Student: The target is the DUF1657 domain-containing protein from Syntrophomonadaceae, and the binder is a nanobody. Residues are numbered straight along each chain.

Target sequence: MNSQTLLNNALAHLGELDELFSDLASRSEHQVQRSDYLGYQGQIKQMQERLSMDLDNIDDTETFTMSLDKW

Starting nanobody: QVQLVESGGGLVQAGGSLRLSCAASGSFIRILIMGWYRQAPGKQREVVATSASYYPPTYADSVKGRFTISRDNDKNTVDLQMNNLKPEDTADYYCRASVLLSNGYAERYWGQGTQVTVSS

Predicted complex (target, then binder):
Amino acid sequence: MNSQTLLNNALAHLGELDELFSDLASRSEHQVQRSDYLGYQGQIKQMQERLSMDLDNIDDTETFTMSLDKW
Amino acid sequence: QVQLVESGGGLVQAGGSLRLSCAASGSFIRILIMGWYRQAPGKQREVVATSASYYPPTYADSVKGRFTISRDNDKNTVDLQMNNLKPEDTADYYCRASVLLSNGYAERYWGQGTQVTVSS
């Protein structure tokens, strides 16, 4: 399994987890608990963006080799 | 599955301004990253600016302080405000987006490009 496939699999799992935390937040009766679940969703979305940048770095070696220190 | 359409290119005098816009349409969960690239004749395509929701925007050194990228997630658009344009900014400008698809995978898309010409 190559890095591109691993990154896309991780993205898919993060999407499933985001949906679960959305559901947990909607069912929570406690403000602090609900706030934590929404916070986890923010972290998930941030990770999805980071992994997308990593995917771009792998696929863009022809275009982006000059910026390897950022990817 | 996804189409990117650029607009706003044209001819402008040095010191002038242009605003480029790119709209994404199609079937997807969410746009992850959008950005602008450019390619001058005989040169490699280079990143101009990138916009992400959870990370600060990035700019090529040659455009910092003159160009501003902005994004509207409700309209799925990204704009590039280009001020104090110089002849060396002359290039084809391309929109790029990384998009989260319904299968959970991210795919990248390019627009067709819009020409910017800056005359002395």

Tutor: Structures and outcomes here are both computed, not measured: every statement about binding is a prediction that rests on how a modelled interface scores.

Student: The first design carries two swaps in the nanobody, Tyr54Gln in CDR2 and Arg96Tyr in CDR3. How does it fare?

Tutor: The predicted effect is strongly negative, so the starting nanobody remains the parent. In the parent, Tyr54 packs against the target's Lys45, Gln46 and Glu49, and its backbone hydrogen-bonds to Glu49. Arg96 forms a salt bridge with the target's Asp56. The model finds no reliable placement for the double variant, so its new contacts can't be read. Probably the loss of an aromatic ring and of a positive charge facing an acid both matter, but the pair can't tell us how much each contributes.

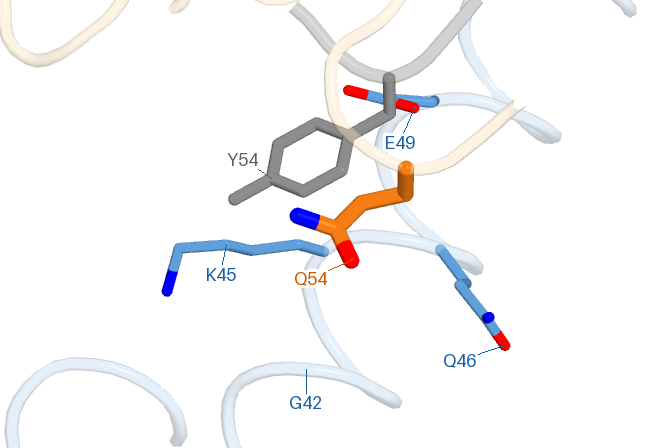
Close-up of Tyr54Gln, with the old side chain in gray, the new one in orange and target residues including Lys45, Gln46 and Glu49 in blue. Dashes in these pictures mark polar contacts in a single prediction; some don't hold up in repeat predictions, and the text doesn't count them.

Student: What about Tyr54Arg alone? It puts a long, positively charged side chain at the same CDR2 position.

Tutor: Predicted affinity is lower, though the drop is less severe than for the previous pair. The parent stays as it was. Tyr54 again gives up its packing on Lys45, Gln46 and Glu49, and the variant has no dependable pose to show what Arg does instead. Arg could in principle attract Glu49, but it would also sit near Lys45, which has the same charge. My inference is that charge does not make up for the lost aromatic ring.

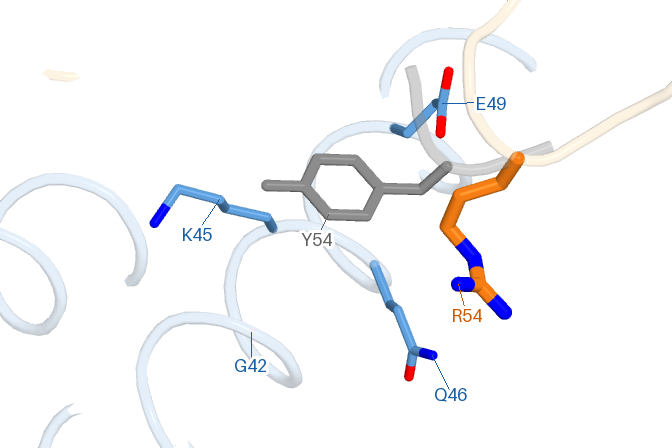
Close-up of Tyr54Arg beside the target's Gly42, Lys45, Gln46 and Glu49.

Student: The next design changes two other CDR2 residues: Ala52Leu and Tyr55Gly.

Tutor: The predicted effect is negative, and neither swap is kept. Ala52 makes only slight contact with the target's Glu49 and Met53 in the parent. Tyr55 does far more: it packs on Gln46, Glu49, Arg50 and Met53, and its side chain hydrogen-bonds to the backbone of Gln46. Gly has no side chain to do any of that, which likely hurts. Leu52 may also contribute, but the modelled pose is too uncertain to separate the two.

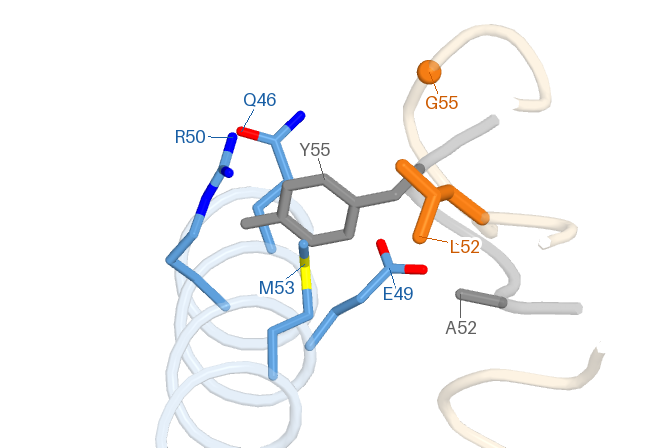
Close-up of Tyr55Gly and Ala52Leu near the target's Gln46, Glu49, Arg50 and Met53.

Student: Now three swaps together: Ile33Arg in CDR1, with Ser53Asn and Tyr54Ile in CDR2.

Tutor: Predicted affinity is essentially unchanged, so the parent keeps its place. Ile33 packs on the target's Ser52 and Met53; Arg33 instead forms a salt bridge with Asp56. Ser53 hydrogen-bonds to Glu49 through both backbone and side chain, while Asn53 keeps one hydrogen bond and packs on the same residue. Ile54 retains packing only on Glu49. The whole pose shifts: Arg30 gains a salt bridge with Glu49, Tyr55 loses packing on Gln46 and Glu49, and Arg96 trades Asp56 for Asp59. New charge pairs plausibly offset the lost packing, but no single swap can be judged.

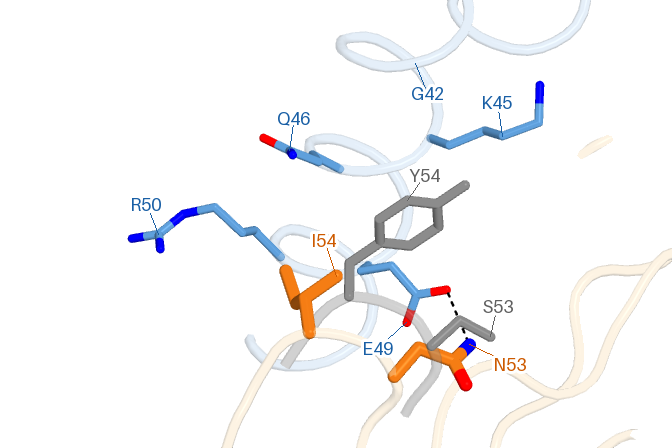
Close-up of Tyr54Ile and Ser53Asn around the target's Lys45, Gln46, Glu49 and Arg50.

Student: In CDR3, Ala106Trp replaces a very small side chain with the largest one.

Tutor: The predicted effect is strongly negative, and Ala106 stays in the parent. Its recorded contact is a hydrogen bond from its backbone to the target's Asn8. Trp still has a backbone, so what changes is bulk. Crowding is a reasonable inference, although the model gives no trustworthy pose that would show it.

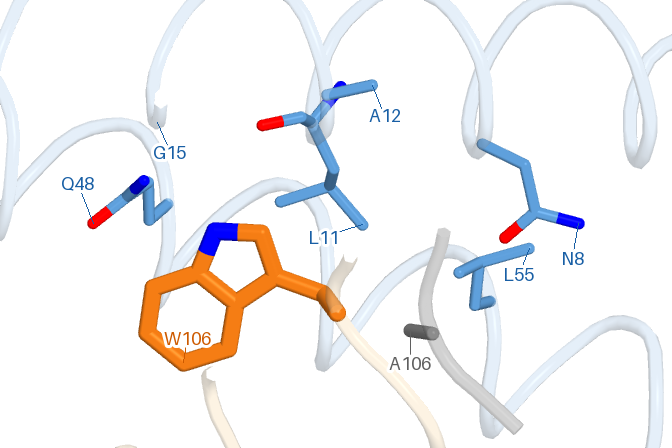
Close-up of Ala106Trp and nearby target residues, among them Asn8, Leu11, Ala12 and Leu55.

Student: One position earlier, Tyr105Asp exchanges an aromatic residue for a short, negatively charged one.

Tutor: Predicted affinity is much lower, and the parent is unchanged. Tyr105 packs on the target's Asn8 and hydrogen-bonds to Asn9. The variant's placement is unreliable, so we can't say which contacts survive. Still, Asp is too small to replace the packing surface of a Tyr ring, and this is a single swap, so the predicted loss belongs to this position.

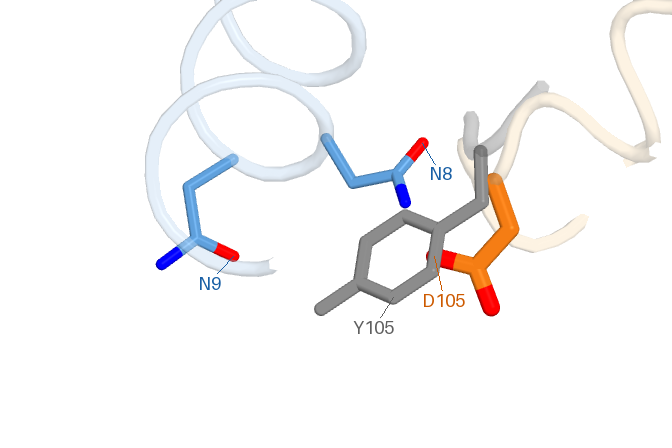
Close-up of Tyr105Asp, laid onto the earlier design's pose, with the target's Asn8 and Asn9.

Student: Back in CDR2, the next design pairs Ser53Ala with Tyr55Lys.

Tutor: This one has a large negative predicted effect, so both original residues remain. Ser53 contacts Glu49 with two hydrogen bonds, one from its backbone and one from its side chain; Ala can't make the second. Tyr55 packs across Gln46, Glu49, Arg50 and Met53 and also bonds to the backbone of Gln46. Lys lacks the ring and brings a positive charge close to the target's Arg50, a likely drawback. With no settled pose, the blame can't be divided.

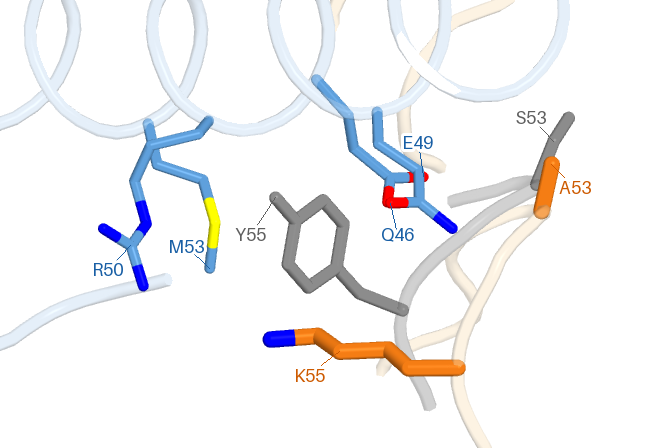
Close-up of Tyr55Lys and Ser53Ala near the target's Gln46, Glu49, Arg50 and Met53.

Student: Tyr54His comes next, together with Gly104Arg in CDR3.

Tutor: Predicted affinity falls a long way, and the parent holds. Tyr54 loses its place against Lys45, Gln46 and Glu49 to a smaller ring. Gly104 is joined to the target's Ala12 by a backbone-to-backbone hydrogen bond, and Arg adds a long charged side chain there. Either change might disturb the fit, but the uncertain model doesn't say which one does.

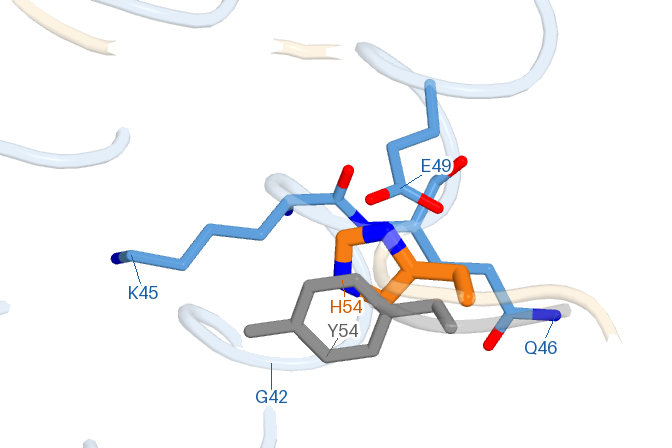
Close-up of Tyr54His, laid onto the earlier design's pose, with the target's Gly42, Lys45, Gln46 and Glu49.

Student: Then Ile29Lys, a single swap in CDR1 from a greasy residue to a charged one.

Tutor: The predicted effect is strongly positive, and Lys29 is carried into the new parent. Ile29 has no steady contact with the target. Lys29 comes only faintly within reach of the target's Glu19. Opposite charges may help, but so slight a contact doesn't explain so large a predicted gain. Removing an oily side chain that had no partner may be part of it.

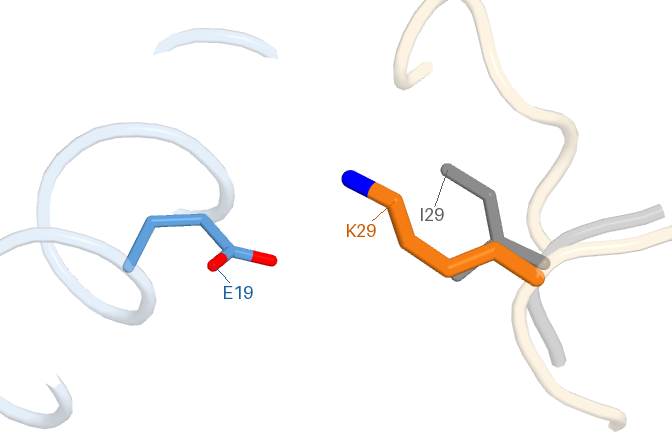
Close-up of Ile29Lys and the target's Glu19.

Student: With Lys29 in place, two more swaps are combined: Ile33Thr in CDR1 and Leu101Gly in CDR3.

Tutor: Predicted affinity is higher again, so both join the parent. Thr33 keeps the packing on the target's Met53 and adds a hydrogen bond to Asp56, something Ile's side chain can't do. Position 101 has no steady target contact before or after. The pose shifts, and framework residue Tyr37 now packs on and hydrogen-bonds to Asp60, while Ser98 loses its hydrogen bond to Ser52. Thr's polarity suits an acidic neighbour, but this design alone can't credit either swap.

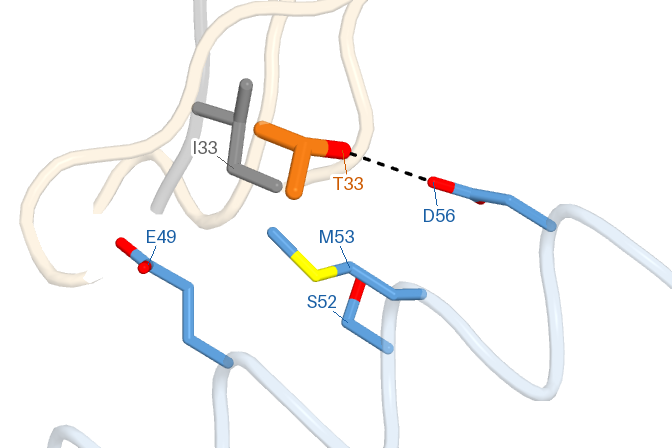
Close-up of Ile33Thr near the target's Glu49, Ser52, Met53 and Asp56.

Student: The following design has Lys29Ser in CDR1, Ala52Leu in CDR2 and Tyr105Arg in CDR3.

Tutor: The predicted effect is negative, and none of the three is kept. In the parent as now modelled, Lys29 forms a salt bridge with Glu19; Ser29 touches nothing steadily. Leu52 adds packing on Met53 to the existing contact with Glu49. Arg105 still packs on Asn8 but loses Ala12 and the hydrogen bond to Asn9. Elsewhere, Arg96 gains salt bridges with Asp59 and Asp60, while Arg108 loses the one with Asp56 and Tyr55 loses contacts with Gln46 and Glu49. The losses seem to outweigh the gains, with no way to assign them.

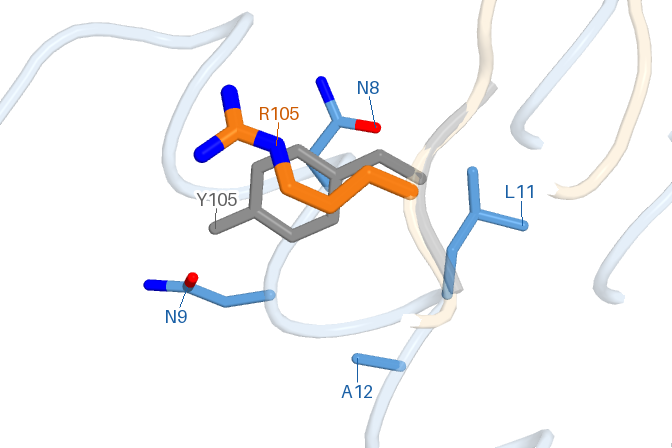
Close-up of Tyr105Arg with the target's Asn8, Asn9, Leu11 and Ala12.

Student: Gly104Lys is tried by itself in CDR3.

Tutor: Predicted affinity barely moves, so Gly104 stays. The backbone hydrogen bond with Ala12 disappears. In exchange, Lys104 packs on Ala12, Gly15, Glu16 and Glu19 and forms salt bridges with both glutamates. The new charge pairing probably pays for the lost bond without adding a net benefit.

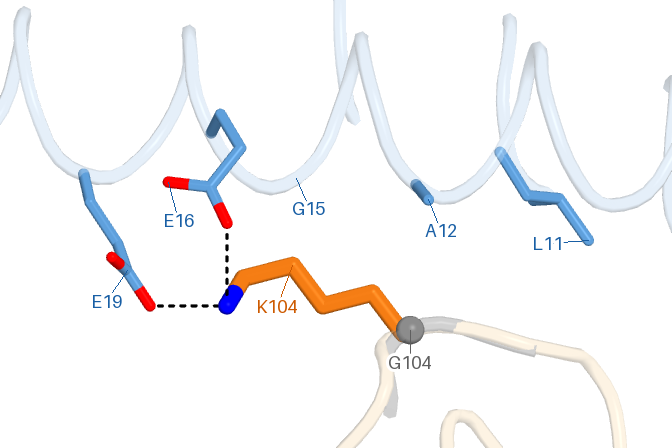
Close-up of Gly104Lys among the target's Leu11, Ala12, Gly15, Glu16 and Glu19.

Student: Another CDR3 set: Tyr105Thr, Ala106Tyr and Arg108Lys.

Tutor: The predicted effect is negative, and the parent stands. Thr105 loses every steady contact that Tyr105 made with Asn8, Asn9 and Ala12. Tyr106 gives up the backbone bond to Asn8 but packs on Leu11, Ser52 and Leu55 and hydrogen-bonds to Asp56 and Asp59. Lys108 holds on to Asp59 alone, where Arg108 also had salt bridges with Asp56 and Asp60. Gly104 loses its bond to Ala12 too. So new contacts at 106 don't rescue the set, though the cost of each swap remains unknown.

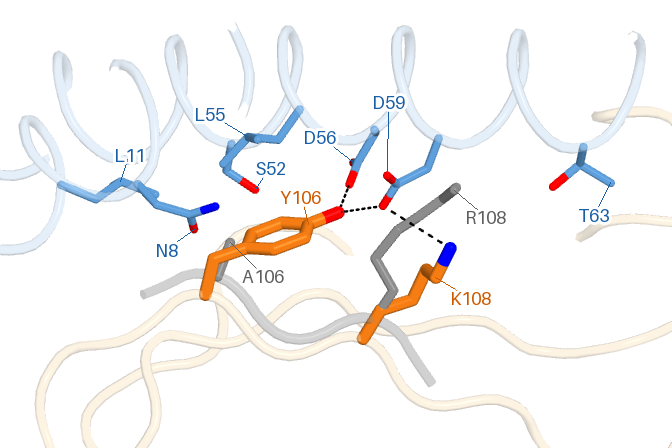
Close-up of Ala106Tyr and Arg108Lys near target residues including Leu11, Leu55, Asp56 and Asp59.

Student: The next design combines Lys29Ser in CDR1, Thr58Asn in CDR2 and Glu107Asp in CDR3.

Tutor: Predicted affinity is higher, and all three swaps enter the parent. Ser29 gives up the salt bridge with Glu19, so Lys is evidently not essential there in this company. Thr58 has no steady contact, whereas Asn58 packs on the target's Trp71 and its side chain hydrogen-bonds to the backbone of Asp69. Position 107 touches nothing steadily either way. The new contacts make Asn58 a plausible contributor, but the three were never separated.

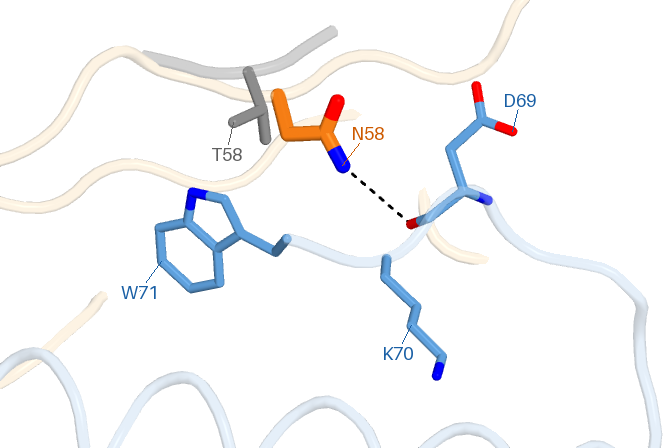
Close-up of Thr58Asn beside the target's Asp69, Lys70 and Trp71.

Student: Gly101Leu now puts the original CDR3 residue back, on its own.

Tutor: The predicted effect is negative, so Gly101 remains. Neither residue makes steady contact with the target, so any influence must be indirect. With Leu, the neighbouring Leu100 loses its packing on Leu11, and Arg108 loses its salt bridge with Asp60. Arg96 gains salt bridges with Asp59 and Asp60, yet the prediction still drops. Gly's small size may suit the loop better, but the contacts don't settle it.

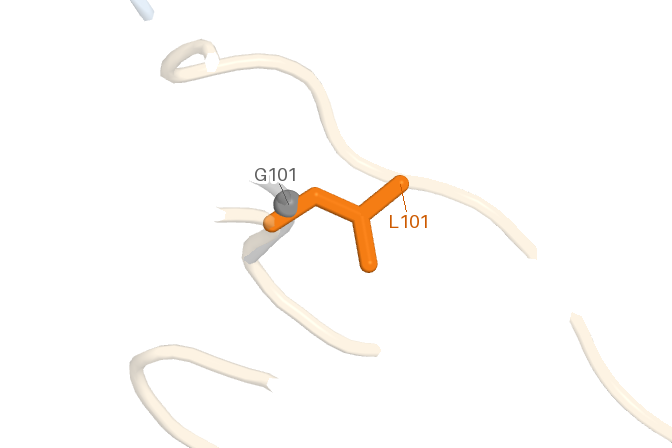
Close-up of Gly101Leu, where no target residue is close enough to be drawn.

Student: And Arg108Gln, a single swap that removes a positive charge from CDR3?

Tutor: Predicted affinity is much lower, and Arg108 stays. It forms salt bridges with the target's Asp56, Asp59 and Asp60 and packs on Asp59. Gln108 has only a faint contact with Asp56. Thr33 and Tyr37 also lose their hydrogen bonds to Asp56 and Asp60, while Ser98 regains one to Ser52. A neutral side chain can't form salt bridges with three acids, which is the likely reason.

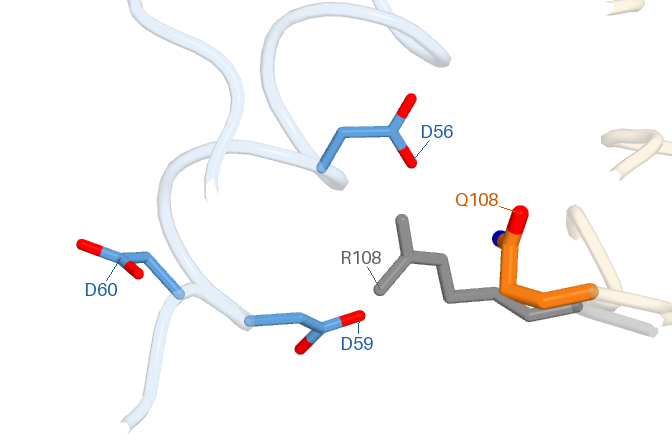
Close-up of Arg108Gln with the target's Asp56, Asp59 and Asp60.

Student: Which design is the overall best, then?

Tutor: It is the parent that came out of the Lys29Ser, Thr58Asn and Glu107Asp design. Relative to the start it carries Ile29Ser, Ile33Thr, Thr58Asn, Leu101Gly and Glu107Asp, and its predicted affinity is far higher.

Final nanobody: QVQLVESGGGLVQAGGSLRLSCAASGSFSRILTMGWYRQAPGKQREVVATSASYYPPNYADSVKGRFTISRDNDKNTVDLQMNNLKPEDTADYYCRASVLGSNGYADRYWGQGTQVTVSS

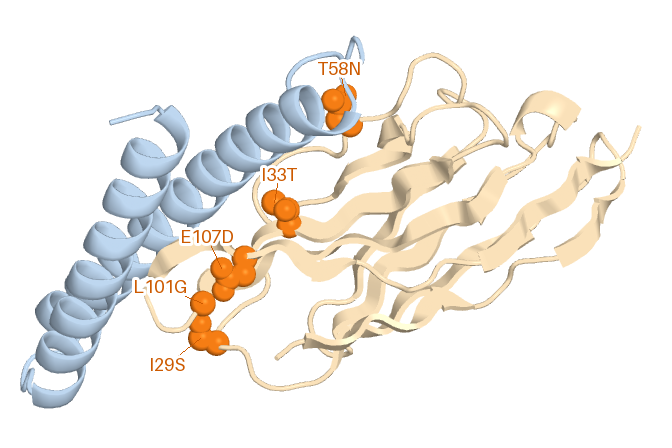
The whole final complex, with the target in pale blue, the nanobody in pale orange and the side chains that differ from the start as orange spheres.

Student: What does this target want from a binder?

Tutor: The predictions favor positive charge facing the target's acids at Asp56, Asp59 and Asp60. Arg108 is the clearest case, since Gln alone costs a lot; Lys came only within a losing set. Arg96 appears to play a similar role, but was changed only alongside Tyr54.

They also favor aromatic side chains at three places. Tyr105 suits Asn8, Asn9 and Ala12, and Asp there is strongly disfavored. Tyr54 suits Lys45, Gln46 and Glu49; Arg is worse, though Ile is tolerated in one combination. Tyr55 spans Gln46 to Met53, but its replacements were always paired with others.

Small or polar residues fit elsewhere. Keep Ala106, because Trp is heavily penalized. Gly101 is preferred over Leu, while Gly104 can become Lys with little predicted change. Thr33 and Asn58 look useful near Asp56 and near Asp69 and Trp71, with the doubt that comes from grouped swaps. At position 29, Lys is predicted to beat Ile, and Ser works within the final set.

What to avoid, then, is losing the charge at 108, losing the ring at 105, or forcing bulk into 106. One blemish remains for any further design: the nanobody's Asp61 sits close to the target's Asp69, and like charges repel.